# Fitting a minibinder to a lactoylglutathione lyase family enzyme

The surface this binder covers is a patchwork of two helices, some strand residues and the neighbouring loops, with charged side chains lying beside hydrophobic ones. It belongs to the target, a catechol 2,3-dioxygenase-like lactoylglutathione lyase family enzyme from Flavobacteriaceae.

Target sequence: MKKLLIILIAFLGYNCSAQTNNFSFNKDHDALLVKDLSRSAKFYSEVLGLEEIDNGGLAASIRWFQLKDSVQIHLIESEETPATHKGVHMSLNTSELDKFMKFLQAQNIAFENWSGESNTTNTRPDGVKQIYLQDPDGYWIEINDNIL

The 69-residue starting binder: SRPLTPKEREVLALAERAERSGDLLERIELLHAAPRVANDLADDEVGRRLYQDAWAAYYDALFEQRDQQ

Structure prediction before any mutation:
Amino acid sequence: MKKLLIILIAFLGYNCSAQTNNFSFNKDHDALLVKDLSRSAKFYSEVLGLEEIDNGGLAASIRWFQLKDSVQIHLIESEETPATHKGVHMSLNTSELDKFMKFLQAQNIAFENWSGESNTTNTRPDGVKQIYLQDPDGYWIEINDNIL
Amino acid sequence: SRPLTPKEREVLALAERAERSGDLLERIELLHAAPRVANDLADDEVGRRLYQDAWAAYYDALFEQRDQQ
Repeated sequence: MKKLLIILIAFLGYNCSAQTNNFSFNKDHDALLVKDLSRSAKFYSEVLGLEEIDNGGLAASIRWFQLKDSVQIHLIESEETPATHKGVHMSLNTSELDKFMKFLQAQNIAFENWSGESNTTNTRPDGVKQIYLQDPDGYWIEINDNIL
Repeated sequence: SRPLTPKEREVLALAERAERSGDLLERIELLHAAPRVANDLADDEVGRRLYQDAWAAYYDALFEQRDQQ
């Protein structure tokens, strides 16, 4: 009886993560320094279709946008924006990648695959199709068809 | 300031031609070429400014076209 109870307690403790040092995070937002707030806001609302939300009472030089999953993009007007590189990009998924590509082409908005081929996708080793485009500050954005 | 590289001069030439064009579609085509050249400009203040200006001008022309539709 006591040996079985000790084993059961140890087994239950092993199956409960109450004493682990694991931390759990969710993505909250990305913040972008942008040279022209109005131009960038137009891109994120009209090209990416994001909903603008209240900025929590911050200065007018800051505008907030929201993805469908409540993750946010914060635009912060600044005279100084960092250098960009294709290897440093945000990534957004969609079930409508083909429709979005047709929209970009109809709007004359440039996009490419990872290797730089215009107007086409490539497939990641995990089977996800992707494209890359740049926003008005040249920030790289991956759009892919991954299902999370 | 340093002399412009050949690619930096090309970016400026495309932007100047686009600015002088009275045809919005021609401006978009010229400005479309400039951001692609700008992706490999020098990583210093001159190159970064030309890079930023190229992308800004490209999107300004694109949004002008959308607003007319």

All structures and effects on binding described here come from a prediction model, not from laboratory measurement. Each round makes substitutions in the reference, the best binder so far, and compares the variant with it.

## Round 1: A56F and Y58I

Q: Does A56F with Y58I strengthen predicted binding to the target?

A: No, predicted binding gets much weaker. In the binder's third helix, A56 rests against target R39, and Y58 hydrogen-bonds to the backbone of target N108 and A110. The variant cannot be placed reliably. Phenylalanine may crowd the arginine, and isoleucine's side chain cannot hydrogen-bond, so either could be responsible. The starting design remains the reference.

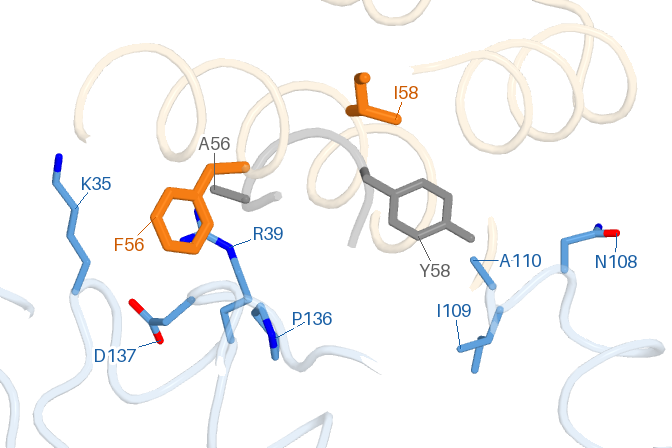
A56F and Y58I laid onto the earlier design's pose, with old side chains gray, new ones orange and target residues, including R39, N108 and A110, blue. Here and below, any dashes link polar atoms that lie close in one sampled model; the text follows the consensus of the predictions, so the two can differ.

## Round 2: Q52Y and W55N

Q: Is Q52Y with W55N deleterious to predicted binding?

A: No, the pair is predicted to be advantageous. Binder position 52 trades a hydrogen bond to target T81 for one to R39, plus packing against K35 and D137. Binder W55 lies against target Q134, P136 and G138, whereas the smaller asparagine hydrogen-bonds to the backbone of D135 and P136. These gains apparently outweigh binder Y51 losing its contacts with target T84 and its bond to G138. Both substitutions are kept.

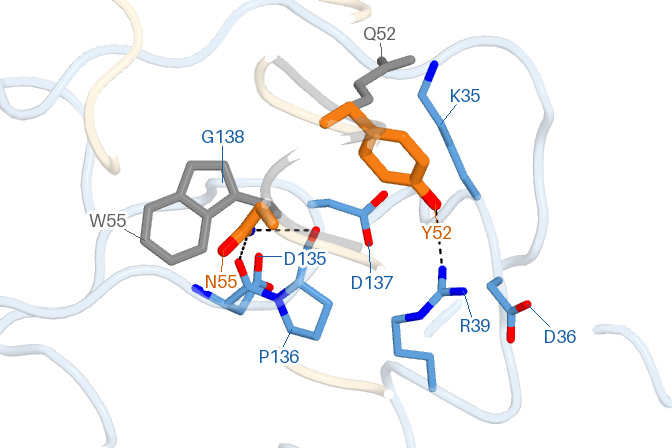
Q52Y and W55N beside target K35, R39, D135 and P136.

## Round 3: D60Y

Q: True or false: relative to the reference, D60Y is expected to favor binding.

A: False; it is expected to disfavor binding strongly. Binder D60 forms a salt bridge with target R39, and with tyrosine there, no dependable binding arrangement emerges. A bulky, neutral ring probably cannot replace a compact negative charge beside this arginine. D60 stays.

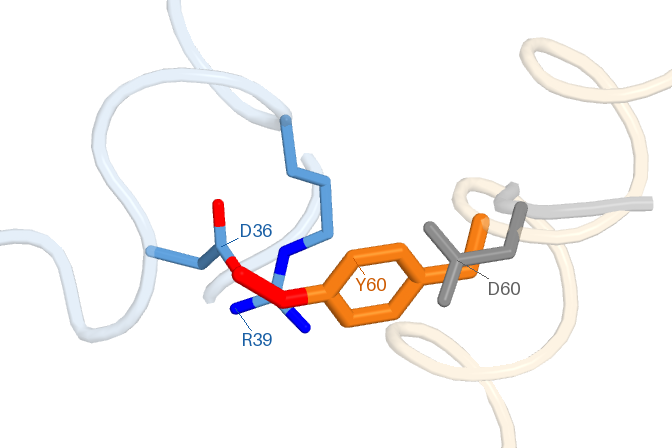
D60Y near target D36 and R39.

## Round 4: H32R, Y52L and N55E

Q: Is the H32R, Y52L, N55E variant likely to gain or lose affinity?

A: It is predicted to lose affinity. Binder R32 reaches target A110 and N119, where histidine offers little contact. However, binder L52 keeps only target D137, losing K35 and R39, and binder E55 touches target P136 without asparagine's backbone hydrogen bonds. Those losses may outweigh the arginine's contacts. The reference holds.

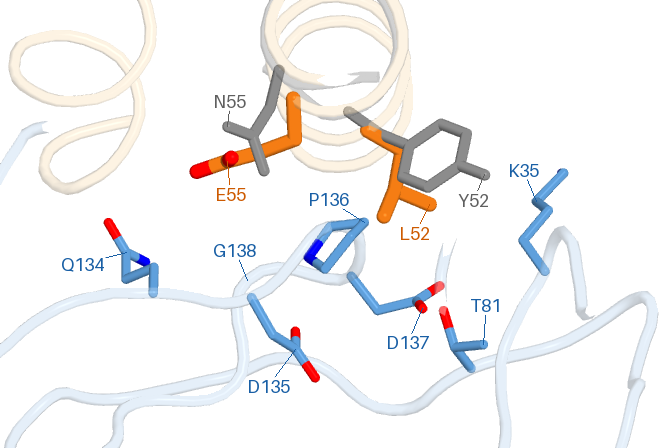
Y52L and N55E near target K35, P136 and D137.

## Round 5: Y52M and D60A

Q: Is the Y52M, D60A variant predicted to bind worse than the reference?

A: Yes, it is computed to be far worse, and its position on the target is uncertain. Binder Y52 and D60 both make polar contacts with target R39, which methionine and alanine are poorly equipped to replace. Neither substitution is kept.

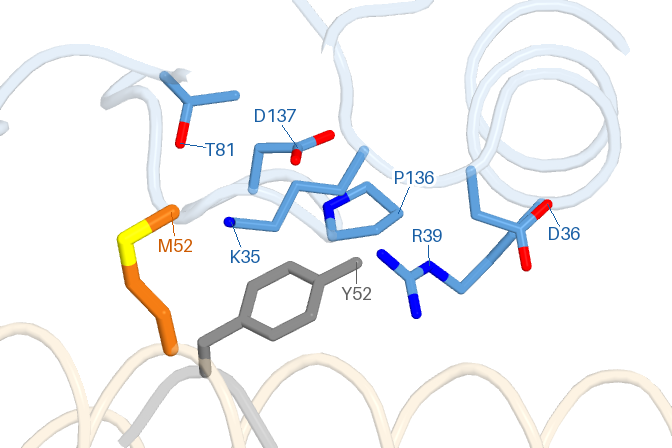
Y52M near target K35, R39 and D137.

## Round 6: Q65L

Q: Does Q65L strengthen modelled binding?

A: Yes, modelled binding strengthens. Neither the reference's glutamine nor the new leucine touches the target consistently, so contacts do not explain the gain. Leucine's preference for helices might steady the binder's third helix. Q65L joins the reference.

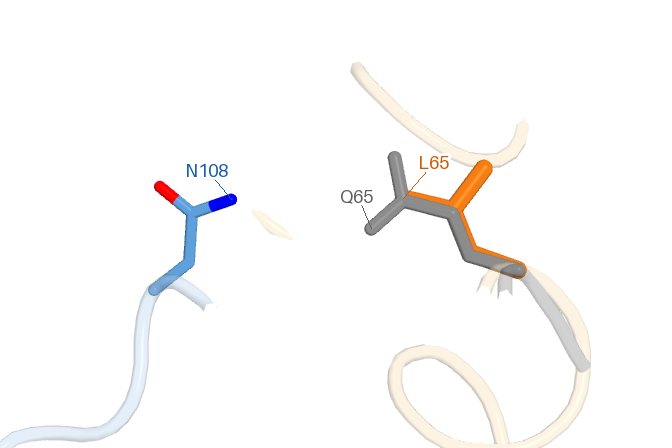
Q65L with target N108.

## Round 7: D60N and R66K

Q: Is D60N with R66K deleterious to predicted binding?

A: Yes, the predicted damage is large. Binder N60 still hydrogen-bonds to target R39, and binder K66 to target Q107, but the salt bridges to target R39 and E46 vanish. Binder A56 also leaves target R39. Charge pairing seems important here, though the two losses cannot be separated. Both substitutions are dropped.

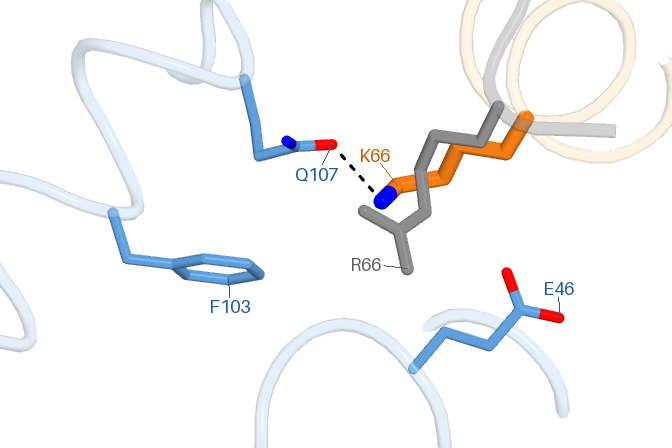
R66K near target E46, F103 and Q107.

## Round 8: Y52D and N55K

Q: True or false: Y52D with N55K is expected to favor binding.

A: False; expected binding falls sharply. Binder D52 forms a salt bridge with target K35 but gives up R39 and D137. Binder K55 contacts target Q134 and P136 while losing asparagine's backbone bonds. Packing by binder Y51 and A56 also goes, and new packing by binder H32 and L62 apparently cannot compensate. The reference is unchanged.

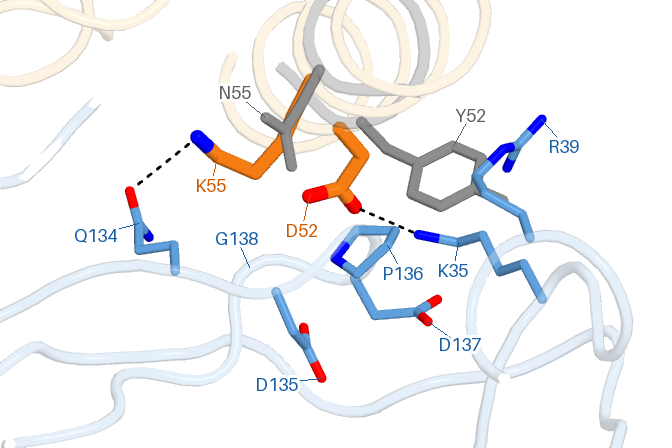
N55K and Y52D beside target K35, R39, Q134 and P136.

## Round 9: P35V

Q: Is the P35V variant likely to gain or lose affinity?

A: It is predicted to gain a great deal. Binder P35 only grazes target Q134, and valine has no lasting contact. Proline disrupts helical hydrogen bonding, so removing it may let the second helix sit better. Consistent with that, binder H32, N39 and L62 gain contacts with target A110, Q134 and I109 respectively, although binder I28 leaves target N108. P35V is carried forward.

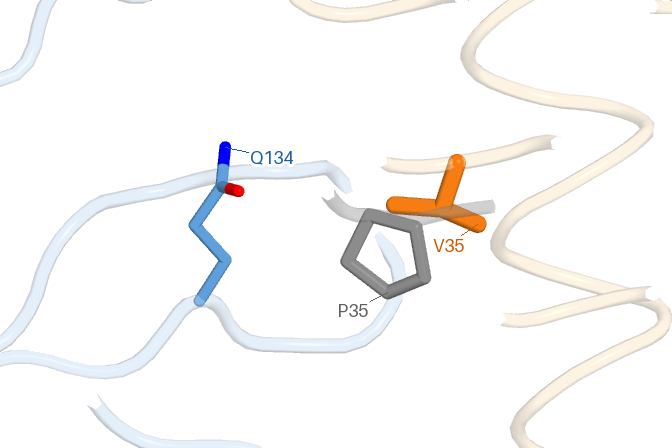
P35V with target Q134.

## Round 10: D43W, Y52Q and F63D

Q: Is the D43W, Y52Q, F63D variant predicted to bind worse than the reference?

A: Yes, its predicted binding is far worse. Binder F63 covers target K42, F43 and V47, while aspartate keeps only K42 and probably suits that hydrophobic patch poorly. Binder Q52 exchanges tyrosine's contacts for a bond to target T81. In a binder loop, W43 settles against target P82 and A83, but binder R48 loses that alanine. None is kept.

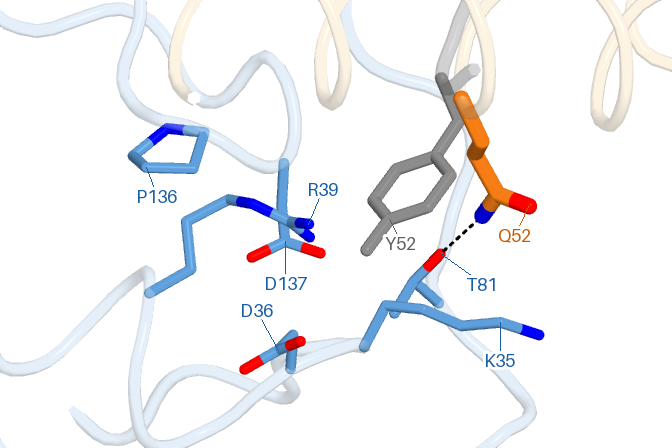
Y52Q near target K35, R39 and T81.

## Round 11: Y51R, Y52S and N55T

Q: Do Y51R, Y52S and N55T together strengthen predicted binding?

A: Yes, predicted binding improves. Binder position 51 switches from target Q134 and G138 to a hydrogen bond with T84. Binder S52 makes little contact, and T55 replaces backbone bonds with packing against target P136 and G138. New salt bridges, from binder R36 to target E112 and binder D53 to target K35, may more than repay the losses. All three substitutions enter the reference.

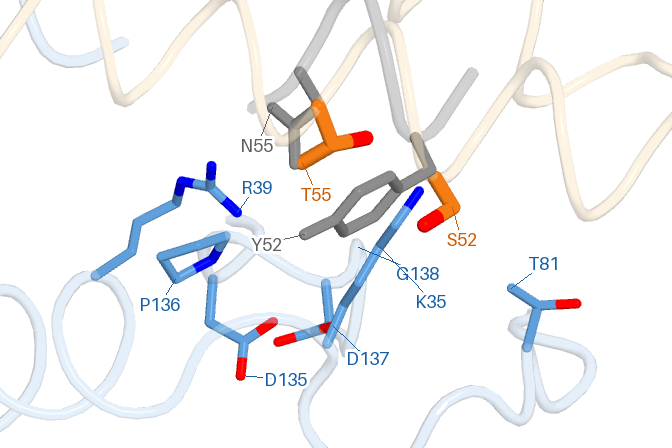
N55T and Y52S near target K35, P136 and G138.

## Round 12: R51Q and S52Y

Q: Is R51Q with S52Y deleterious to modelled binding?

A: No, the modelled effect is neutral. Binder Y52 recovers target K35, R39 and D137, but binder Q51 loses the bond to target T84, and binder D53 loses its salt bridge. Gains and losses seem to cancel, and the reference stays.

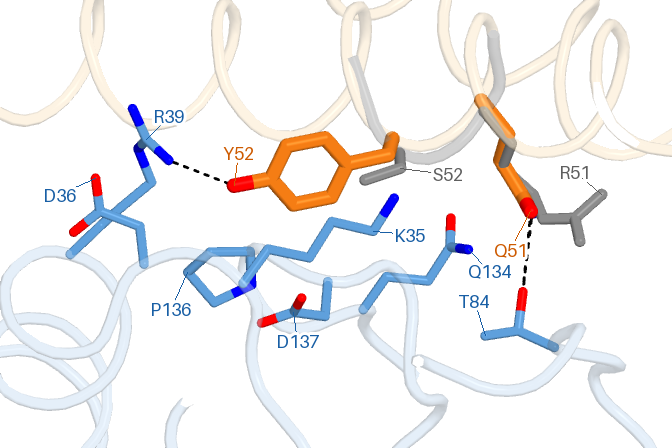
S52Y and R51Q near target K35, R39, T84 and D137.

## Round 13: S52D

Q: True or false: relative to the reference, S52D is expected to favor binding.

A: False; it is expected to disfavor binding. Aspartate forms a salt bridge with target K35, which serine merely brushes. Yet binder R48 loses target T81, and binder R51 loses target T84, suggesting that the new pairing costs the hold on that loop. S52 remains.

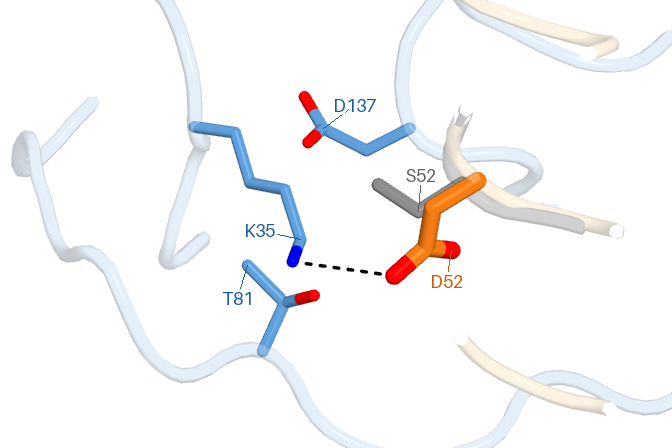
S52D near target K35, T81 and D137.

## Round 14: Y59L

Q: Is the Y59L variant likely to gain or lose affinity?

A: It is predicted to lose heavily. Binder Y59 nestles among target F43, Q134, D135 and P136 and hydrogen-bonds to the Q134 backbone. Leucine has neither the ring nor the hydroxyl, which probably explains why no convincing complex emerges. Y59 is retained.

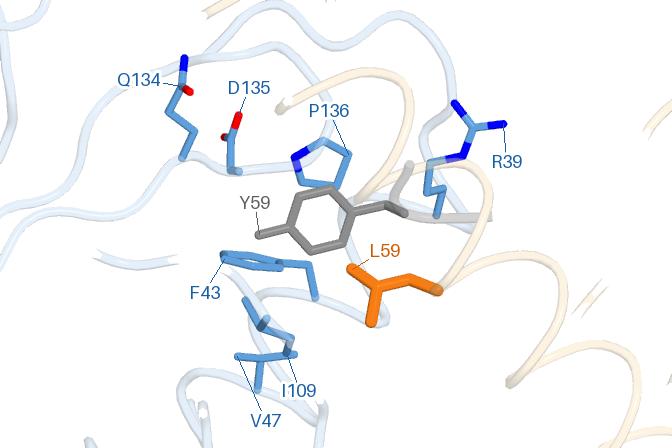
Y59L among target F43, Q134, D135 and P136.

## Round 15: L25Y and D67N

Q: Is the L25Y, D67N variant predicted to bind worse than the reference?

A: No, their predicted binding is comparable. Binder Y25 leans on target N108, which leucine scarcely reaches, while binder N67 loses the salt bridge to target K42. The effects may offset each other, or both may be small. Neither is adopted.

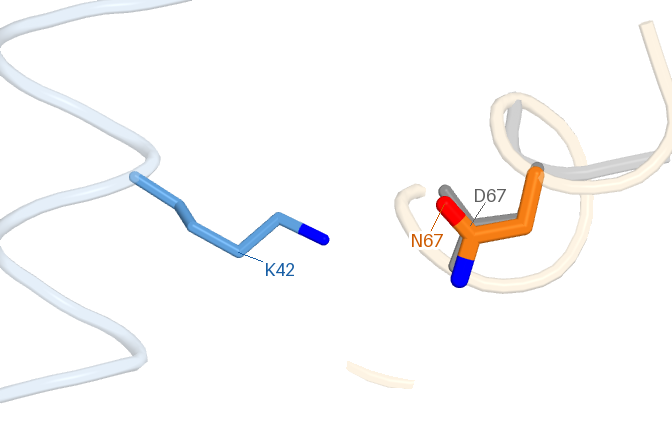
D67N beside target K42.

## Round 16: T55N and L62V

Q: Does T55N with L62V strengthen computed binding?

A: Yes, computed binding strengthens. Binder N55 touches target P136 and G138, as threonine does, while binder V62 keeps target I109 and releases N108. Binder I28 now reaches target N108, and binder Y59 reaches target I109. The smaller valine may make room for them, though its effect is not isolated. Both substitutions are kept.

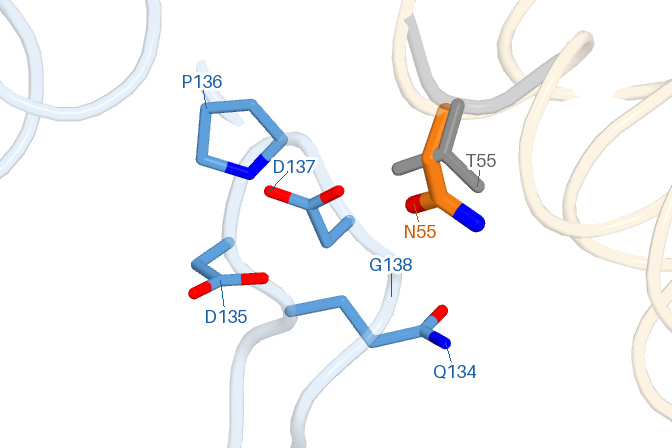
T55N beside target P136 and G138.

## Round 17: L25A, S52N and A56D

Q: Are L25A, S52N and A56D together deleterious to predicted binding?

A: Yes, they are predicted to be deleterious. Binder D56 gains salt bridges with target K35 and R39 but loses alanine's backbone bond to P136. Binder N52 touches target K35 without the hydrogen bond serine now makes, and binder A25 has no steady partner. Binder R48, R51 and D53 also lose contacts, so the added charge may displace more than it supplies. The reference stands.

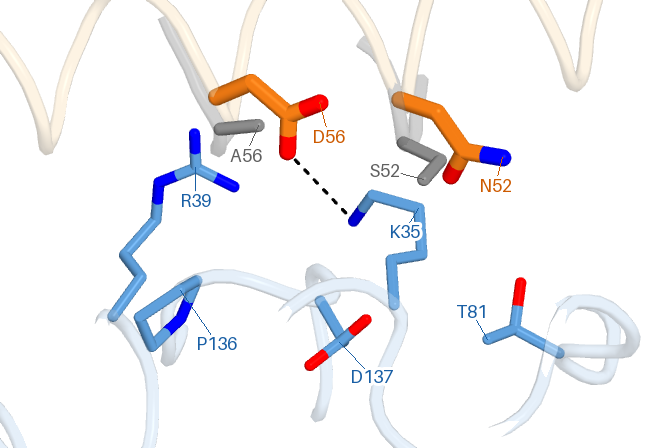
A56D and S52N near target K35, R39 and P136.

## Round 18: R36W and Y59Q

Q: True or false: R36W with Y59Q is expected to favor binding.

A: False; expected binding is far weaker. Binder W36 lies against target E112 and G116 without arginine's salt bridge and backbone bond. Binder Q59 keeps target F43 and P136 but loses I109, Q134 and D135. Both losses plausibly contribute, and both substitutions are discarded.

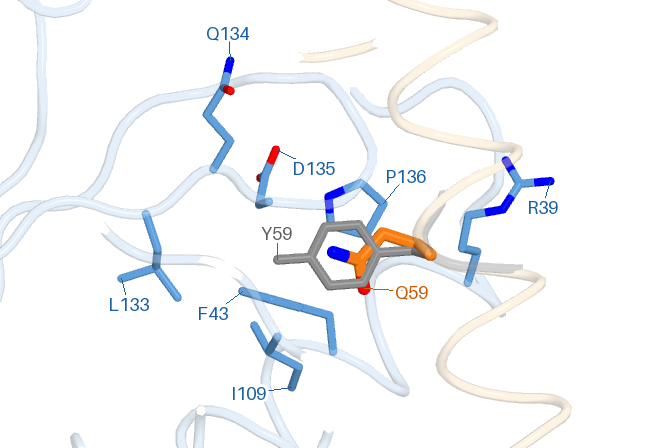
Y59Q among target F43, I109, Q134 and P136.

## What the predictions favor

The best design is the round 16 variant, predicted to bind far better than the start. It differs by P35V, Y51R, Q52S, W55N, L62V and Q65L.

Final sequence: SRPLTPKEREVLALAERAERSGDLLERIELLHAAVRVANDLADDEVGRRLRSDANAAYYDAVFELRDQQ

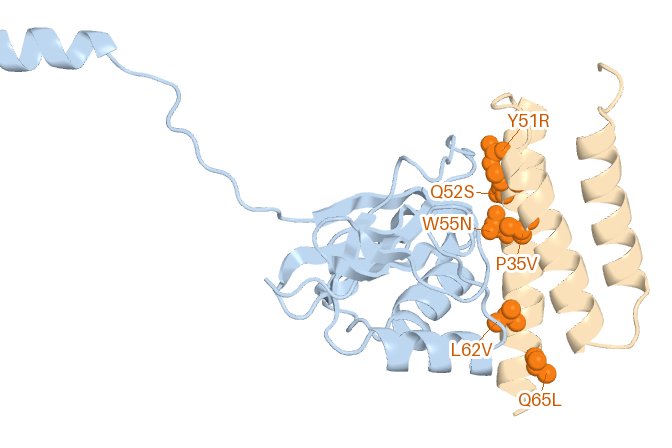
The whole final complex, with the target pale blue, the binder pale orange and side chains that differ from the start as orange spheres.

The predictions favor an interface carried by the binder's third helix. Single substitutions give the clearest evidence for tyrosine at 59, against target F43 and Q134 to P136, and aspartate at 60, facing target R39. Combined substitutions suggest keeping a small alanine at 56, a hydrogen-bonding tyrosine at 58, phenylalanine at 63 over target F43 and V47, and arginines at 36 and 66 opposite target E112 and E46.

Binder positions 51, 52 and 55 accept several combinations, with arginine, serine and asparagine in the best design, alongside a compact valine at 62. Valine in place of proline at 35 and leucine at 65 help without steady target contact.

The predictions disfavor stripping the central aromatic rings or neutralizing binder D60. They also warn against aspartate at binder 52 or 56, where every variant tried gains a salt bridge to target K35 but loses other contacts and ranks lower.